# Edits to a nanobody against a hemerythrin-like domain-containing protein

Target, a hemerythrin-like domain-containing protein from a Deltaproteobacteria bacterium: MTSFDALESAHRDIVPRLQMLCDAVRDAGEKDQLVFFDEIRVRIEKAHSVDELLEPFMALSTSAFRGFAMNWESIAILDEVLETSSHISEILARGEETVH

Starting nanobody, numbered sequentially along the chain: QVQLVESGGGLVQAGGTLKLSCAASGSLSDIRTAAWYRQAPGKQRELVASINSDGSTQYADSVKGRFTISKDNAENTLYLRMNSLKPEDTAVYYCKASLLTPRGYYGYWGQGTQVTVSS

Backbone model:
Amino acid sequence: MTSFDALESAHRDIVPRLQMLCDAVRDAGEKDQLVFFDEIRVRIEKAHSVDELLEPFMALSTSAFRGFAMNWESIAILDEVLETSSHISEILARGEETVH
Amino acid sequence: QVQLVESGGGLVQAGGTLKLSCAASGSLSDIRTAAWYRQAPGKQRELVASINSDGSTQYADSVKGRFTISKDNAENTLYLRMNSLKPEDTAVYYCKASLLTPRGYYGYWGQGTQVTVSS
Repeated sequence: MTSFDALESAHRDIVPRLQMLCDAVRDAGEKDQLVFFDEIRVRIEKAHSVDELLEPFMALSTSAFRGFAMNWESIAILDEVLETSSHISEILARGEETVH
Repeated sequence: QVQLVESGGGLVQAGGTLKLSCAASGSLSDIRTAAWYRQAPGKQRELVASINSDGSTQYADSVKGRFTISKDNAENTLYLRMNSLKPEDTAVYYCKASLLTPRGYYGYWGQGTQVTVSS
């Protein structure tokens, strides 16, 4: 049975997708969206512990309430980011991850 | 948890019309985004149409003007009306619903319905 590493998963699976999202919103000229998502990306990228993921994951979960006009390129990427961060959060809530 | 079942696919001649339905076991009124995707043989699954909770819609360039996404919260059903079908529209069509709950953001997929457009 392979232990789950939440920090590694966030760095491997979320950070690159957030970079893609930031590129798409930058190309669309959506400055408020860019600031919002890039700040989250940086916080996750620089996280050294699972505790440091809590605040950026909460910020991600609120993105649907911000009324952002989603451009076409962002729709599927944002869905994947939100689903992945929620999956990680669920594992952490059950206490199944390996702490480093 | 939401279960999604697609129907309405089939074989149709080019220029024809089909209406796909996606019946949900959970309430669609709680959905943040609902969408139709498709996957043609040998290709990656692609987003075709999306409808947000506020009713706004977006479409892939390849289907704009021909396809219409809609939802009926009372019947708990998502629709895709496909007009002026082309052989290039041949694919398995999947519905997807994305929900934001207190526990997190969850995506649910149907099993797909085949659409085949003959020339």

All structures and binding effects described here were predicted by computation, and none was measured.

## Candidate 1: G107→F

G107, in the binder's CDR3, made only marginal contact with target E83. With phenylalanine there, predicted affinity was much lower than for the starting design, which remained the running best. The variant could not be placed reliably on the target. In this arrangement, there may have been too little room for a ring.

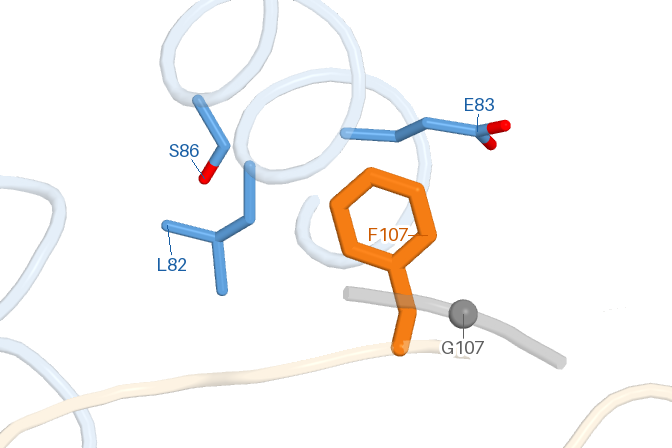
G107→F near target L82, E83 and S86, with the old side chain in gray, the new one in orange and target residues in blue. Each close-up shows one of several predicted models, with close polar atoms joined by dashes; some don't hold up in repeat predictions, and the text doesn't count them.

## Candidate 2: G107→R

The same glycine beside target E83 was replaced with arginine. This candidate ranked far lower than the running best and yielded no dependable complex. Arginine can pair with glutamate, but its bulk or the loss of glycine's flexibility probably outweighed any attraction.

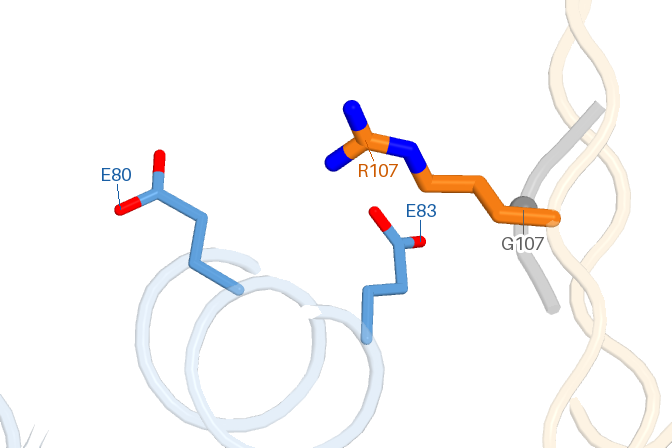
G107→R laid onto the earlier design's pose, with target E80 and E83.

## Candidate 3: G104→A

Binder G104, also in CDR3, just grazed target S86. Adding a methyl group was predicted to be strongly deleterious, and the binding mode became uncertain. Glycine can adopt backbone angles that other residues disfavor, and the loop may have needed such a turn here.

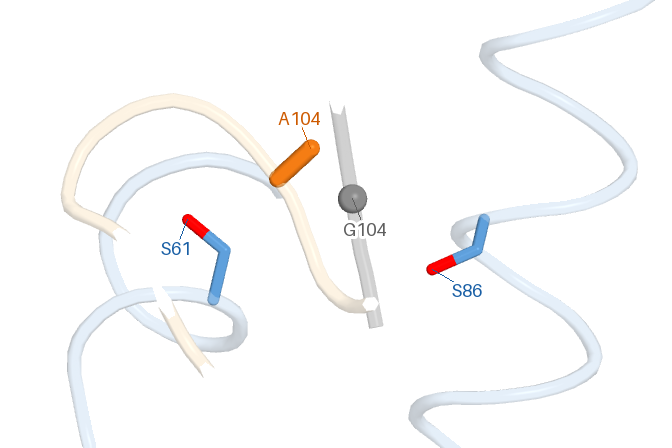
G104→A with target S61 and S86.

## Candidate 4: G104→R

Arginine was next substituted for that glycine near target S86. Predicted affinity was again much lower, with no well-defined complex, and the starting design was retained. The similar results for a small and a large side chain suggested a need for glycine itself.

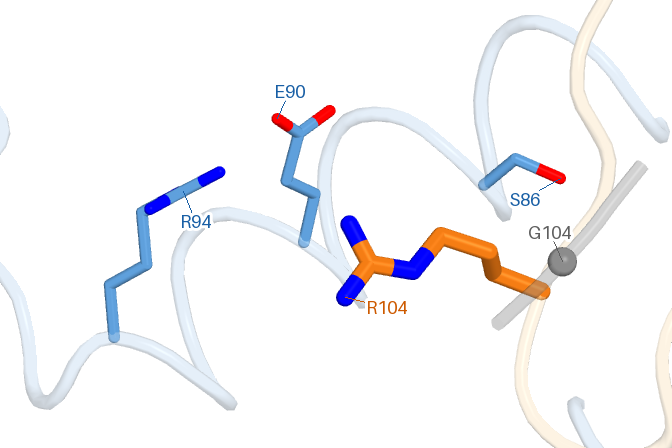
G104→R with target S86, E90 and R94.

## Candidate 5: T33→I

T33, in the binder's CDR1, had no persistent contact with the target. The isoleucine variant ranked higher and became the running best. Its new side chain packed against target I75. Isoleucine keeps threonine's branched shape but is longer and nonpolar, which probably let it reach and cover this hydrophobic spot on the helix.

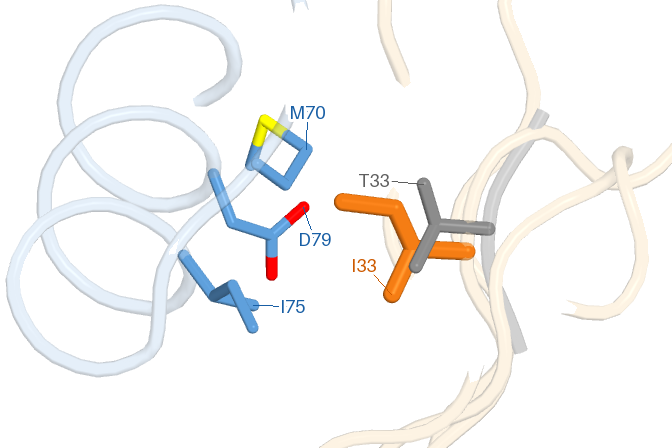
T33→I with target M70, I75 and D79.

## Candidate 6: N52→L

In the running best, CDR2 residue N52 rested against M70 in a target loop. Leucine was predicted to be beneficial and was carried forward alongside I33.

L52 itself held no lasting contact, so its own packing did not explain the gain. Elsewhere, binder I33 reached target D79, binder Q58 hydrogen-bonded to the backbone of target W72, and the backbone of binder G107 hydrogen-bonded to target E83. The edit may have let the nanobody settle more closely against the helix.

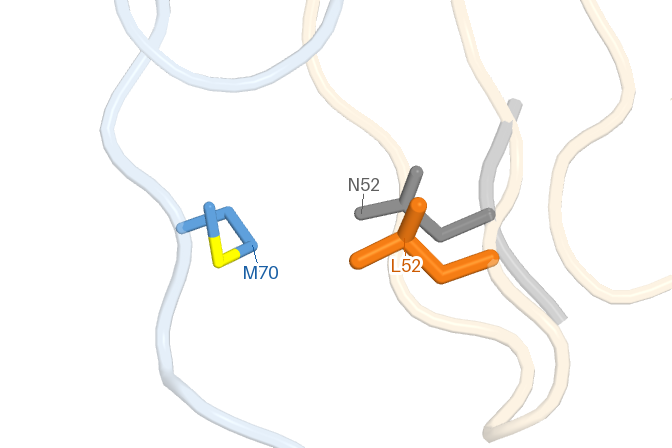
N52→L with target M70.

## Candidate 7: R32→W

Binder R32, in CDR1, lay against target A64 and F65. Tryptophan was expected to hurt binding, and the running best was unchanged.

W32 packed against target A64, L78, D79 and L82, and binder W109 gained a hydrogen bond to target E83. However, binder Q58 lost its hold on target I75 and the M70 backbone, and binder Y105 lost its backbone hydrogen bond to target S86. The ring seemed to suit the leucine patch, but at the expense of contacts on either side.

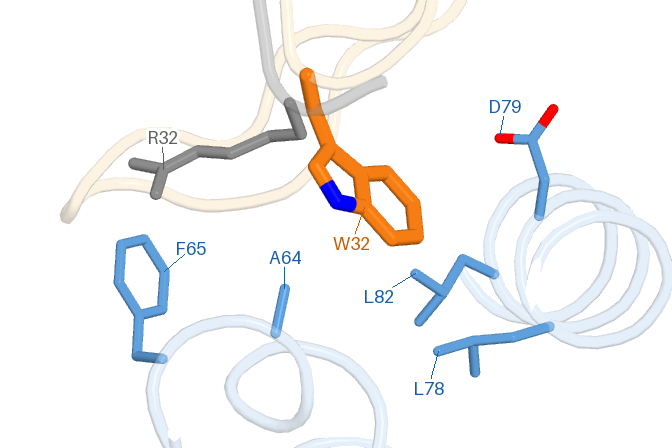
R32→W with target A64, F65, L78, D79 and L82.

## Candidate 8: Y105→F

Y105, in the binder's CDR3, hydrogen-bonded to target D79, packed against D79, L82 and E83, and bonded to S86 through its backbone. The phenylalanine variant ranked far lower and had no reliable placement. Because the edit removed only the hydroxyl, the hydrogen bond to D79 was probably an important anchor.

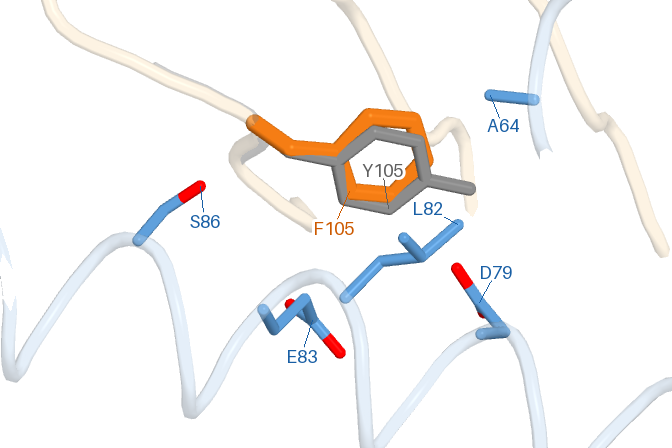
Y105→F laid onto the earlier design's pose, with target A64, D79, L82, E83 and S86.

## Candidate 9: R32→W, Y105→F and G107→F

These edits replaced binder R32, which touched target A64 and F65; binder Y105, which bonded to target D79 and S86; and binder G107, whose backbone bonded to target E83. Together they were predicted to be strongly deleterious. No credible complex emerged. Each edit had been unfavorable alone, and the loss could not be assigned to any one of them.

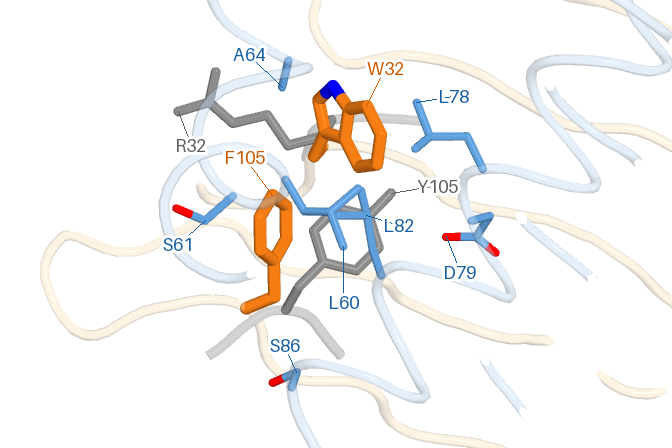
Y105→F and R32→W with target A64, L78, D79, L82 and S86.

## Candidate 10: G107→F

Phenylalanine was tested at binder position 107 again, now with I33 and L52 present and the glycine backbone hydrogen-bonded to target E83. Predicted affinity was far lower than for the running best, and the position on the target was unresolved. The accepted edits had apparently not made room for the ring.

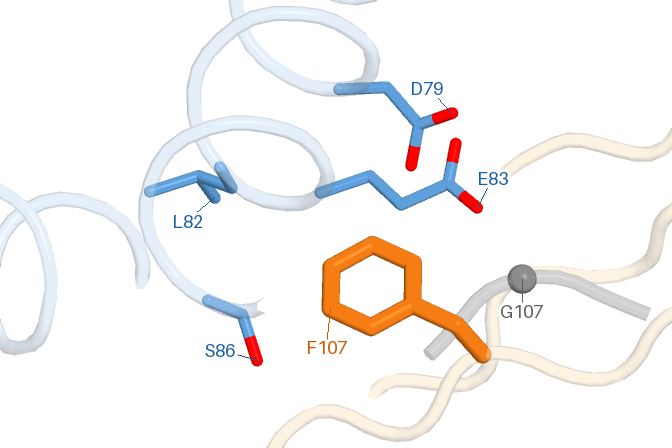
G107→F with target D79, L82, E83 and S86.

## Candidate 11: R32→W, Q58→G and Y105→F

Q58, in the binder's CDR2, hydrogen-bonded to the backbone of target M70 and W72 and packed against N71, W72 and I75. It was changed together with binder R32, beside target A64 and F65, and binder Y105, bonded to target D79. The combination ranked much lower and gave no trustworthy structure. Loss of the tyrosine hydroxyl could have been sufficient, although the other edits may have contributed.

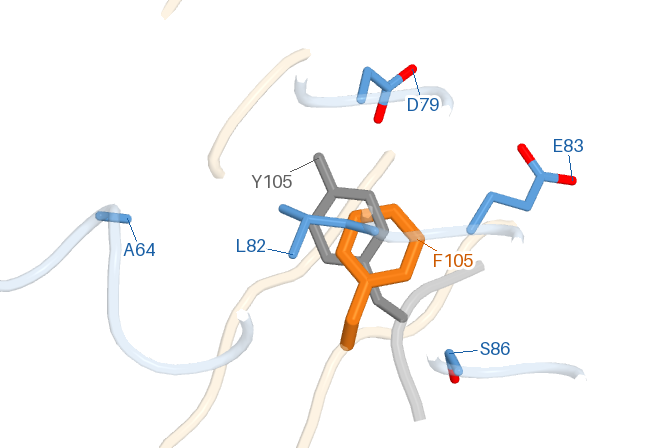
Y105→F, one of this candidate's edits, with target A64, D79, L82, E83 and S86.

## Candidate 12: G107→A

Alanine replaced binder G107, whose backbone bonded to target E83. This edit was expected to hurt considerably and was not kept.

A107 touched target E83, but other packing disappeared: binder Q58 left target I75, binder A60 left target W72, and binder Y105 left target E83. In this binding orientation, even a methyl group seemed enough to push the surfaces out of register.

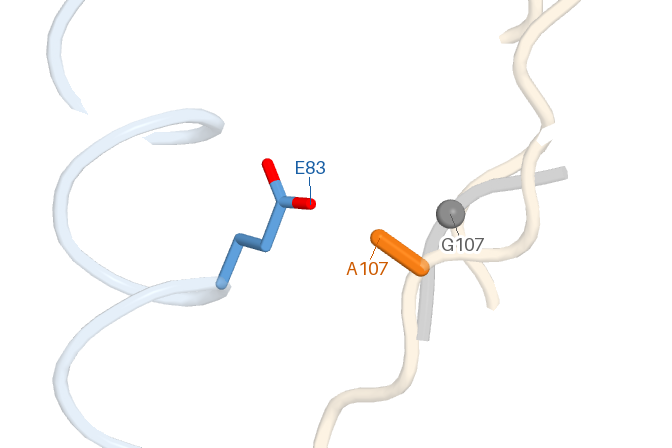
G107→A with target E83.

## Candidate 13: R32→W, Q58→G and G107→F

Binder R32 had packed against target A64 and F65, binder Q58 had gripped target M70, N71, W72 and I75, and the backbone of binder G107 had bonded to target E83. With all three replaced, predicted affinity was higher, and this candidate became the running best.

The nanobody shifted on the target. Its W32 lay across target I75, L78, D79 and L82, its F107 packed against E83, and its G58 only brushed W72. Binder I33 reached target A76, binder L52 met target W72, and framework Y37 hydrogen-bonded to target E80. Framework L47 and A60 left target W72, and binder Y105 lost its backbone bond to target S86.

R32→W and G107→F had each been unfavorable alone, and Q58→G was never tested alone, so the gain belonged to the set. Removing the glutamine may have freed the nanobody to adopt an orientation that accommodated both rings. Unlike candidates 9 and 11, this combination also kept Y105.

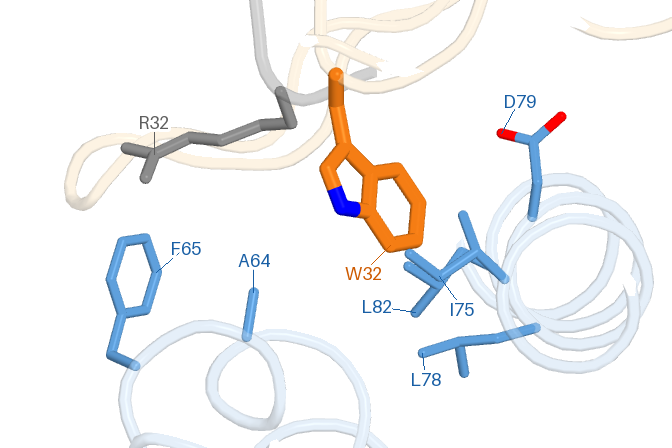
R32→W, one of this candidate's edits, with target A64, F65, I75, L78, D79 and L82.

## Candidate 14: K96→F

K96, at the base of the binder's CDR3, formed salt bridges with target D79 and E83. Phenylalanine was predicted to be strongly deleterious, and the complex was poorly defined. The edit probably left these carboxylates facing a nonpolar ring with no compensating charge.

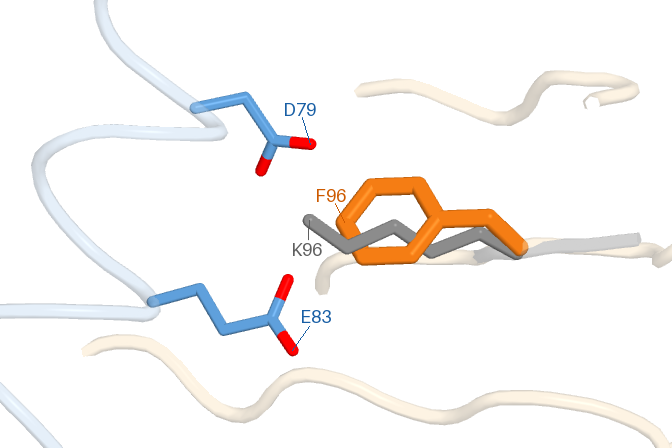
K96→F laid onto the earlier design's pose, with target D79 and E83.

## Candidate 15: L52→I

In the shifted orientation, binder L52 packed against target W72 and I75. Isoleucine ranked higher and was adopted into the running best. It touched the same residues, so the contacts did not explain the difference. Branching closer to the backbone may have improved the fit or steadied the local structure.

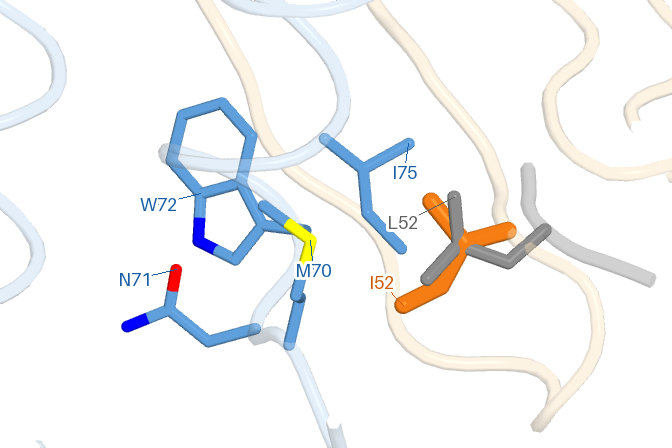
L52→I with target M70, N71, W72 and I75.

## Candidate 16: P102→V

Binder P102, in CDR3, rested against target F65. Valine was predicted to be neutral, and proline was retained. V102 made the same contact, suggesting that either small nonpolar side chain could serve here.

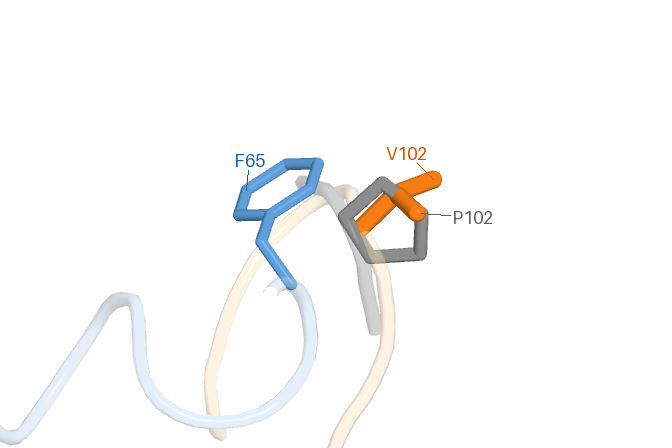
P102→V with target F65.

## Final design and target preferences

Candidate 15 was the best overall. It carried R32→W, T33→I, N52→I, Q58→G and G107→F, had a confidently modelled interface, and ranked far higher than the starting design.

Final sequence: QVQLVESGGGLVQAGGTLKLSCAASGSLSDIWIAAWYRQAPGKQRELVASIISDGSTGYADSVKGRFTISKDNAENTLYLRMNSLKPEDTAVYYCKASLLTPRGYYFYWGQGTQVTVSS

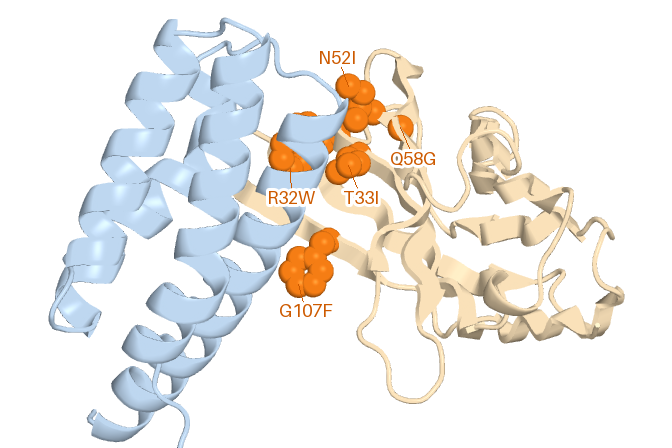
The whole final complex, with the target in pale blue, the binder in pale orange and side chains that differ from the start as orange spheres.

The predictions favored a binder that met both the acidic and the hydrophobic parts of the target helix spanning W72 to E83. On the acidic side, they favored a positive charge at binder position 96, pairing with target D79 and E83, and a tyrosine at 105 that could hydrogen-bond to D79. Binder S98, Y37 and W109 added hydrogen bonds to target D79, E80 and E83, respectively, but were not varied.

On the hydrophobic side, they favored isoleucine at binder positions 33 and 52, covering target W72, I75 and A76. Binder L100 lay against target A64 and L82, and either proline or valine at binder position 102 suited target F65. Tryptophan at 32, over target L78 and L82, and phenylalanine at 107, against target E83, were favored only together with glycine at 58 in the shifted orientation.

The predictions argued against replacing binder K96 or Y105 with phenylalanine, substituting G104, or introducing W32 or a side chain at 107 in isolation. A new local contact was not enough when it came at the cost of the fit elsewhere.